The binder covered a patch of a DUF1949 domain-containing protein where a helix and a neighbouring strand presented aromatic side chains among polar ones.

Target sequence: MLAIDNFVGDTLKRLEQIAPLNCLDIRSYKKNRKIVIEKLEEGYNLYEEGFHEEVFYDLSKEELKKLLKIIEKREFPRSNKLRLYVLDSRESSVARANYRQEVEEEEQELEKVFLKCPYNLFTPIKSLLEEQGGEIINVDFREEVGIQMLLNEGVYSLLKEYVKDEQNIELYTYY

Starting 63-residue minibinder: QSNYLNPENRAEYERAAAAATADLLRRARDQGWGPAEYAREYQPLLQTKRDMYQYLLDRQRRQ

Predicted complex (target, then binder):
């Protein structure tokens, strides 16, 4: 699994760890969009098979980095996490096409969430978000703490459970 | 890169730290804490203050 918030960096790091002719196969969580990155002796090929169908040959590392920033936005705009496979060859990636019938899980969409809470909950909630992959957008320190977050449904549900018995809580989604 | 808050963020931290302390005292009063309960809750307050400071410092560094 690959977290979307470090997509470019983590992808490049993984490519450094594999041998030439090995591939990274990166798919949306539902497996309906994918890219394959083939490592060459010097450089990379990228095969895009999603909203766009494109092939890019003989990319330098810097060209690949720029392309991955574009792909993150156009293929994975609302993804929280992606499926990553390290493959011996591109032929293995083609064989993986049959995995489209594996257990379908909904792609996790991110929502804006606001929490107003007492100060004693700030550290526990910060720790919860760090452990579960939630993002803090902003914190307002007033009479109580106001936290704006970007969460998937799973993390939002955990947060709701965490604060369910607490007093002086406001928790809701916003636009 | 500084390891300390600039004056504006330092002022925000001081207000937040005071509010966190006021929250502890309010809870102590409402729940009727004795000295032992107060001492046990003081450690989490210190951690909260450290985390608020770090949040503001991280935010400052992103600018």

On binder helix 1, Ala16 lay against target Phe141, Ala19, Ala20 and Asp23 against target Tyr119, and Arg27 against target Asn120. Binder helix 2 contributed Asp51, Met52, Tyr55 and Leu56, spanning the target's helix and strand.

All structures and outcomes here were computed, with a model's interface score standing in for any experiment. Each design was compared with its parent, the best design up to that point.

## Design 1: D51L/R59W

D51L/R59W was predicted to bind far worse than the starting sequence. Binder Asp51 had packed against target Phe122 and Thr123 and hydrogen-bonded to the threonine, while binder Arg59 only grazed target Val139. The variant could not be placed reliably. Leucine's side chain cannot form that bond, a plausible cause, though the bulky tryptophan may have contributed.

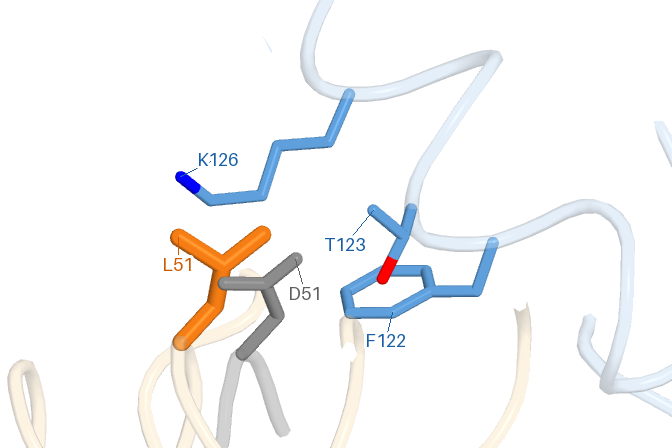
D51L laid onto the parent's pose, with the old side chain gray, the new one orange, and target Phe122, Thr123 and Lys126 blue. These views use one predicted model apiece and draw its polar contacts as dashes; a bond that most other predictions lack is treated as absent in the text.

## Design 2: A20F/D51S

A20F/D51S was far inferior by the score, and its binding position was uncertain. Phenylalanine may have crowded target Tyr119 where binder Ala20 had fitted, or serine may have been too short to replace binder Asp51 at target Thr123.

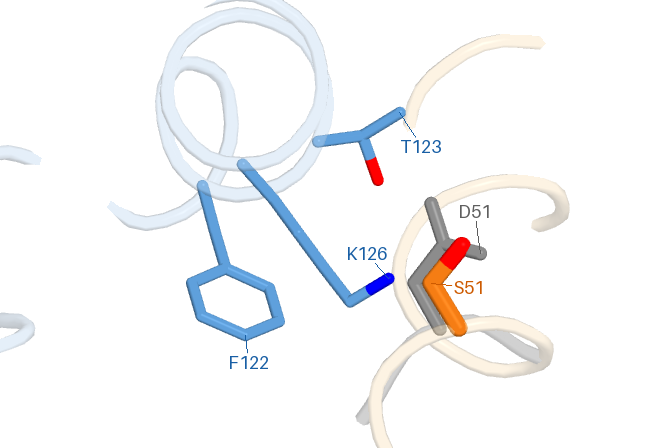
D51S on the parent's pose, beside target Phe122, Thr123 and Lys126.

## Design 3: A19M/Q47L/T48V

A19M/Q47L/T48V was predicted to bind better and became the parent. Binder Met19 kept alanine's contact with target Tyr119 and also reached target Arg142. Binder Gln47 and Thr48 had hardly met the target, whereas Leu47 and Val48 both hydrogen-bonded through their backbones to target Thr123, and Val48 rested against target Asn120. Since backbone bonds need no particular side chain, the more hydrophobic residues may have helped by seating the helix differently. No single edit could be credited.

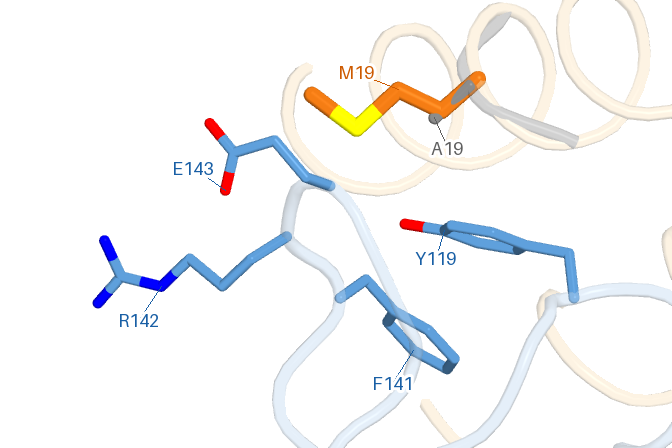
A19M with target Tyr119, Phe141, Arg142 and Glu143.

## Design 4: Y55Q/L56I

Y55Q/L56I was predicted to be very harmful. In the new parent, binder Tyr55 hydrogen-bonded to target Asn138 and the Val139 backbone while lying against target Val139 and Phe141. Binder Leu56 also touched that phenylalanine. No dependable arrangement remained, perhaps because glutamine lacked the ring's packing surface or isoleucine's branching fitted poorly.

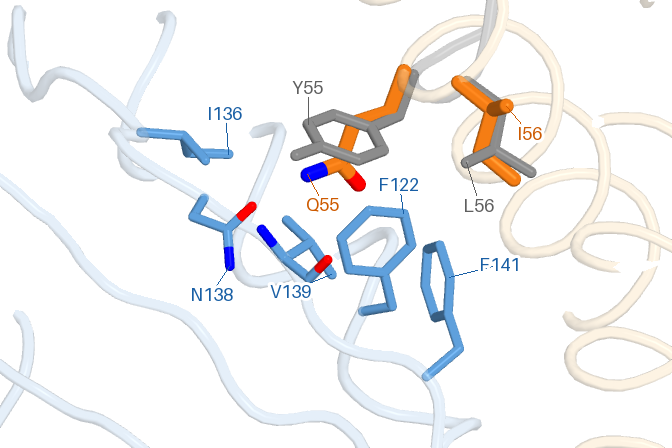
Y55Q/L56I on the parent's pose, near target Asn138, Val139 and Phe141.

## Design 5: A16W

A16W alone was predicted to bind far worse. The methyl group of binder Ala16 had sat against target Phe141, and with tryptophan there the model could not settle on a complex. The space was probably too tight for an indole ring.

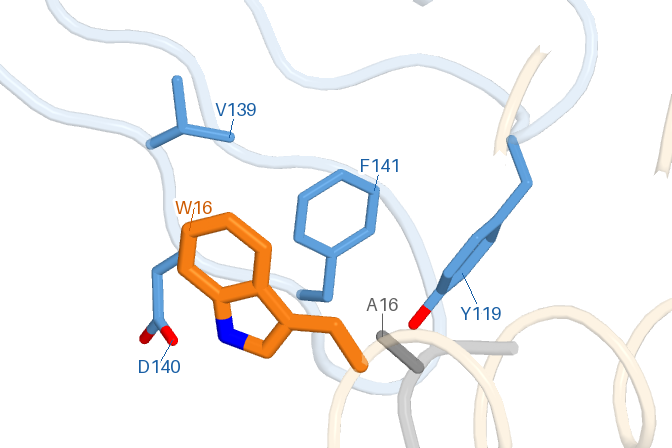
A16W with target Tyr119, Val139, Asp140 and Phe141.

## Design 6: D51E/Y55E/R59E

By the score, D51E/Y55E/R59E was far inferior, and its docking was unreliable. It lengthened binder Asp51, which by now also touched target Lys126, removed the ring of binder Tyr55, and reversed the charge of peripheral binder Arg59. A carboxylate beside hydrophobic target Val139 and Phe141 was one likely cost.

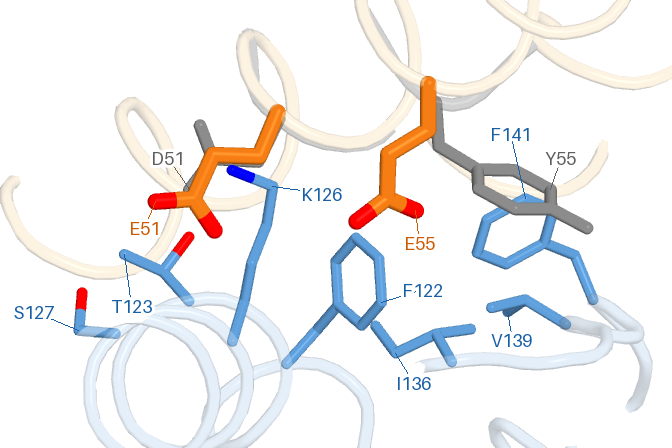
D51E/Y55E on the parent's pose, near target Phe122, Thr123, Lys126, Val139 and Phe141.

## Design 7: Y55M

Y55M was predicted to bind worse. Binder Met55 packed against target Phe122, Lys126 and Val139, but lost both of tyrosine's hydrogen bonds and its contact with target Phe141. The binder shifted, and its Glu12 came close to the likewise negative target Asp140. Methionine apparently offered hydrophobic packing without the polar bonds that helped set the orientation.

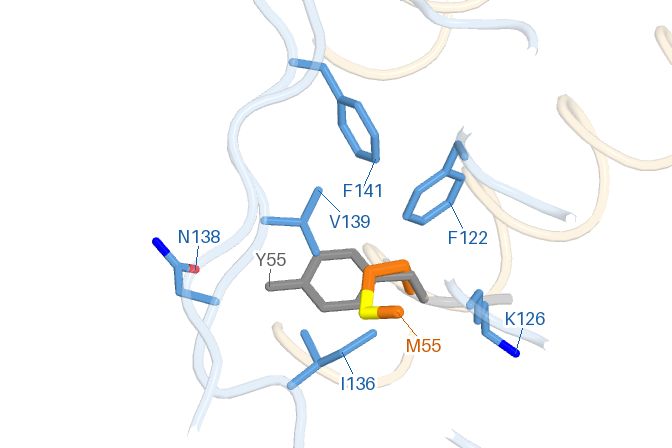
Y55M among target Phe122, Lys126, Asn138, Val139 and Phe141.

## Design 8: D23E

D23E was superior by the score and was carried forward. In the parent, binder Asp23 only brushed target Pro118, Tyr119 and Asn120. Glu23 packed against the first two and hydrogen-bonded to the backbone of the last two. One extra methylene probably brought the carboxylate within reach of the free amide groups at the start of the target helix, a natural site for negative charge. The gain came even though binder Met19 lost contact with target Arg142.

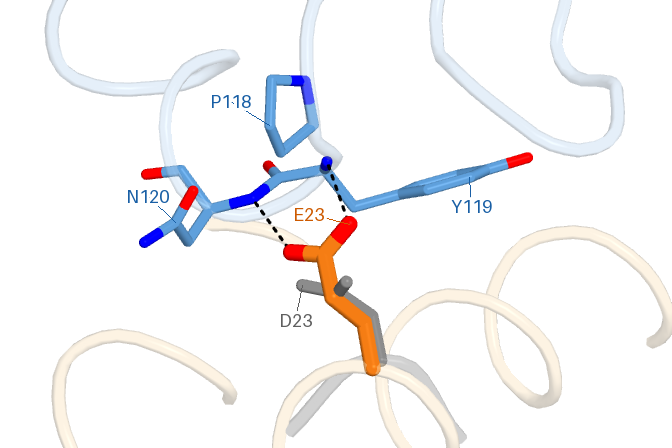
D23E beside target Pro118, Tyr119 and Asn120.

## Design 9: A16Y/E23S/M52E

A16Y/E23S/M52E was predicted to be severely harmful, leaving no trustworthy complex. Each edit was suspect. Tyrosine added bulk beside target Phe141, serine lacked the reach of binder Glu23, and glutamate put charge where binder Met52 had nestled among target Tyr119, Phe122 and Phe141.

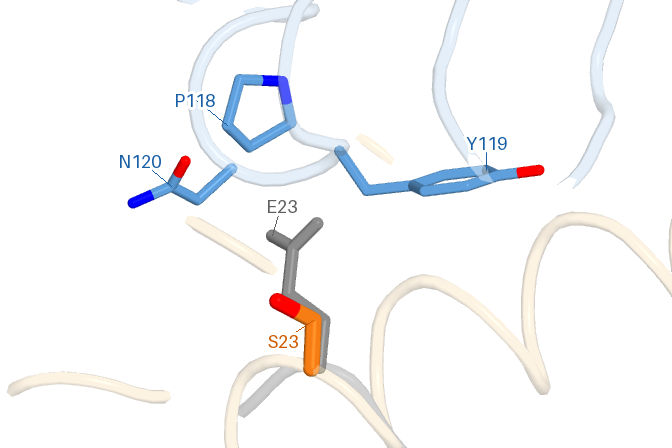
E23S on the parent's pose, with target Pro118, Tyr119 and Asn120.

## Design 10: D51G

D51G was predicted to bind far worse, and the binder's placement became uncertain. This isolated binder Asp51, which had touched target Phe122, Thr123 and Lys126 and hydrogen-bonded to the threonine. Losing those contacts and a negative charge near the lysine probably mattered, although glycine can also destabilize a helix.

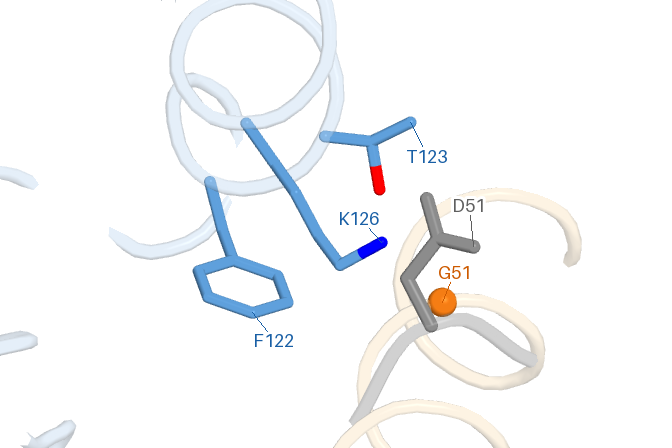
D51G with target Phe122, Thr123 and Lys126.

## Design 11: M52L/Y55F

M52L/Y55F was far inferior by the score. Binder Leu52 still touched target Tyr119, Phe122 and Phe141, and binder Phe55 still lay against target Val139 and Phe141. What disappeared was tyrosine's hydrogen bonding to target Asn138 and the Val139 backbone. That pointed to the missing hydroxyl, without clearing the leucine.

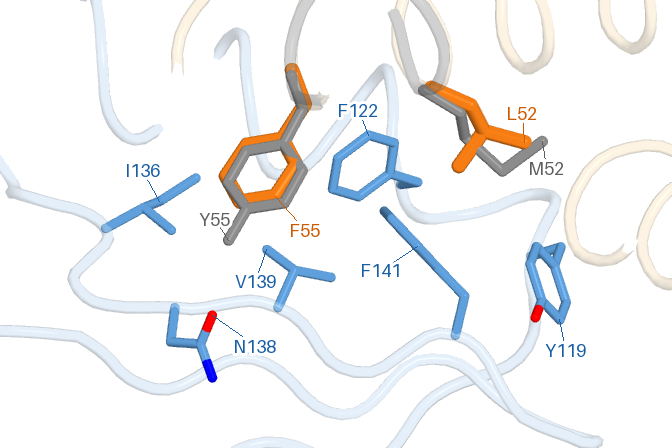
M52L/Y55F among target Tyr119, Phe122, Asn138, Val139 and Phe141.

## Design 12: A20V/M52W/Y55A

A20V/M52W/Y55A was predicted to be very harmful, with no clear binding mode. Valine and tryptophan enlarged two binder residues already in contact with target Tyr119, while alanine removed the ring and hydroxyl that had engaged the target strand. Crowding in one place and a gap in another could both have contributed.

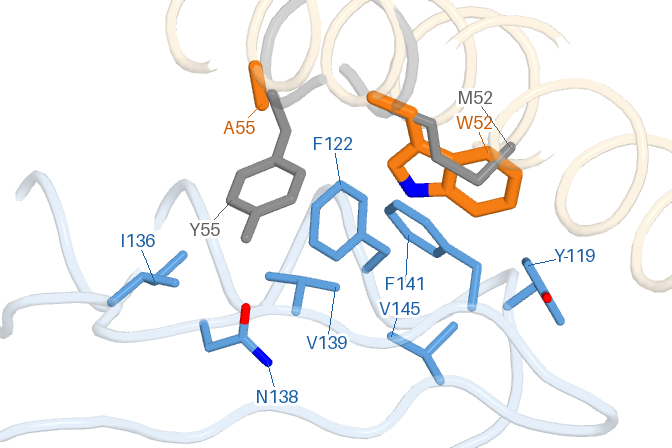
M52W/Y55A on the parent's pose, near target Tyr119, Phe122, Val139 and Phe141.

## Design 13: Y55F

Y55F by itself was predicted to bind far worse. Only the hydroxyl of binder Tyr55 was removed, supporting the inference that its bonds to target Asn138 and Val139 mattered. The model found no reliable placement. The contacts did not explain why one had survived alongside M52L, or why methionine had cost less, though a flexible chain may repack more easily than a ring.

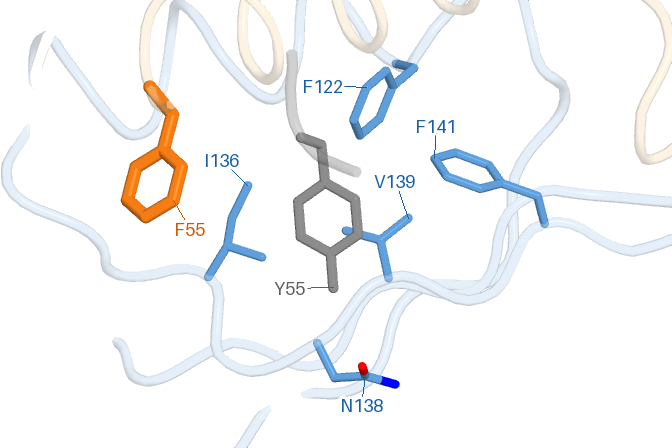
Y55F on the parent's pose, beside target Asn138, Val139 and Phe141.

## Design 14: P44K/K49L

P44K/K49L was predicted to be helpful, and both edits were kept. Neither binder position touched the target consistently before or after, so the contacts did not explain the gain. Replacing proline may have steadied helix 2, and leucine may have improved the binder's internal packing, but neither was tested alone.

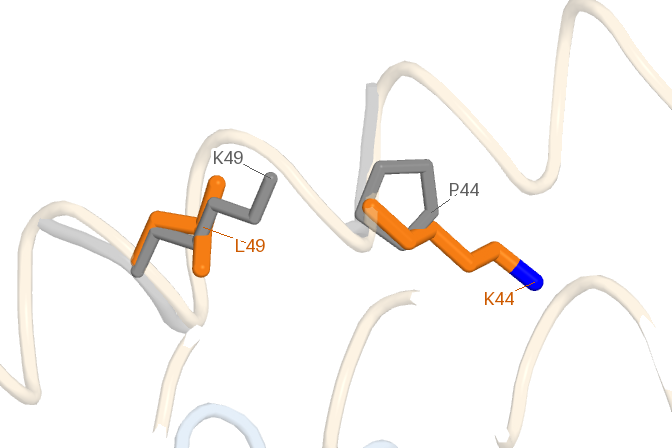
P44K/K49L with the old binder laid onto the new pose and no target residue near enough to draw.

## Design 15: A16E/D51N/L56V

A16E/D51N/L56V was far inferior by the score and could not be docked with confidence. Binder Ala16 and Leu56 had both touched target Phe141, so the edits introduced charge and trimmed hydrophobic surface around one ring. Asparagine kept roughly the shape of binder Asp51 but dropped its charge near target Lys126. Any of these could have been responsible.

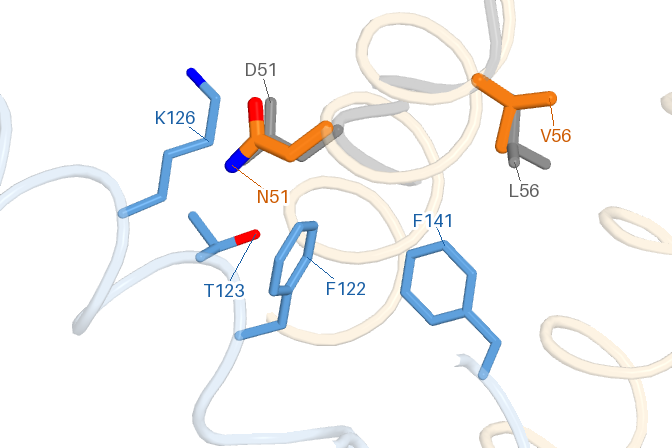
D51N/L56V on the parent's pose, with target Phe122, Thr123, Lys126 and Phe141.

## Design 16: E12Y/A16V/L47N

E12Y/A16V/L47N was predicted to bind far worse. It removed the charge of binder Glu12 near target Asp140, yet yielded no convincing complex. Valine may have been too wide for the place of binder Ala16 against target Phe141. Asparagine, a poorer helix former, may also have disturbed the backbone bond from binder Leu47 to target Thr123.

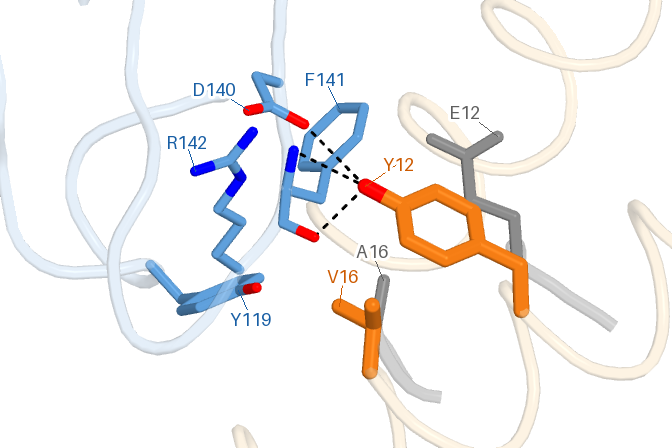
E12Y/A16V near target Tyr119, Asp140, Phe141 and Arg142.

## Design 17: V48L/M52L

V48L/M52L was inferior by the score. Binder Leu48 touched target Tyr119 and Phe122 instead of Asn120, while binder Leu52 lost those two rings and kept only target Phe141. The backbone bonds from binder positions 47 and 48 to target Thr123 disappeared, as did the contact of binder Asp51 with target Lys126. The rearranged packing apparently seated helix 2 less well.

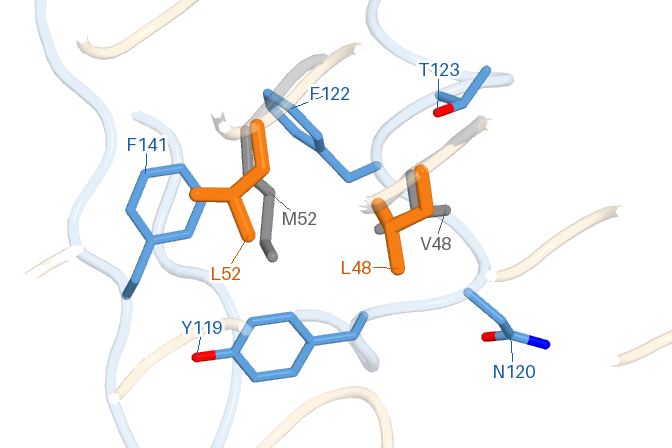
V48L/M52L among target Tyr119, Asn120, Phe122, Thr123 and Phe141.

## Design 18: E23D/D51A/R62E

E23D/D51A/R62E was predicted to be very harmful. Binder Asp23 made no lasting target contact, binder Ala51 retained only target Phe122, and binder Tyr55 lost its bond to target Asn138. Binder Glu62 grazed target Asn80, where arginine had no regular partner, and binder Met19 regained target Arg142. The lost hydrogen bonds probably outweighed these additions.

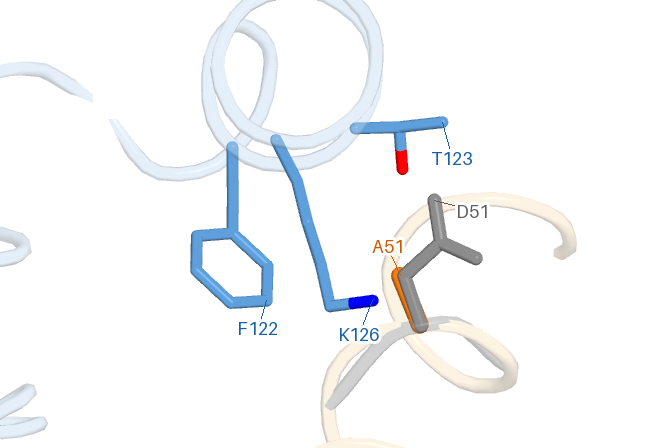
D51A with the old binder laid onto the new pose, beside target Phe122, Thr123 and Lys126.

## The resulting binder

Design 14 was the best overall, carrying A19M/D23E/P44K/Q47L/T48V/K49L. It was predicted to bind far better than the start, with a confidently modelled interface.

Final sequence: QSNYLNPENRAEYERAAAMATAELLRRARDQGWGPAEYAREYQKLLLVLRDMYQYLLDRQRRQ

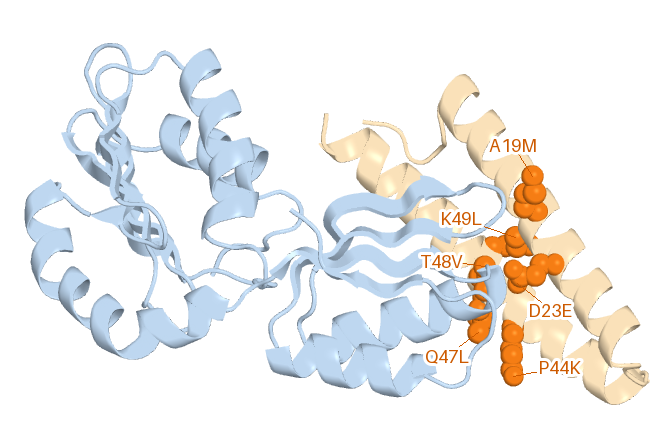
The whole final complex, with the target pale blue, the binder pale orange and side chains that differ from the start as orange spheres.

The predictions favored hydrophobic packing on target Tyr119, Phe122 and Phe141, bordered by well-placed hydrogen bonds. In the binder, flexible Met52 touched all three rings, supported by Met19, Leu56 and the small Ala16 and Ala20.

Single edits supported three polar binder residues. Position 23 favored glutamate, long enough to reach the backbone of target Tyr119 and Asn120. Position 51 favored aspartate beside target Thr123 and Lys126. Position 55 favored tyrosine, with its ring on the target strand and its hydroxyl available to target Asn138 and Val139. Binder Met19, Leu47 and Val48 were favored only as a group, as were Lys44 and Leu49 outside the interface.

The changes to avoid, by these predictions, were bulk at binder position 16, a shorter side chain at 23, and loss of the Asp51 side chain or the Tyr55 hydroxyl. Combined edits also argued, less directly, against enlarging binder Ala20 or replacing binder Met52 and Leu56, even with similar hydrophobic residues.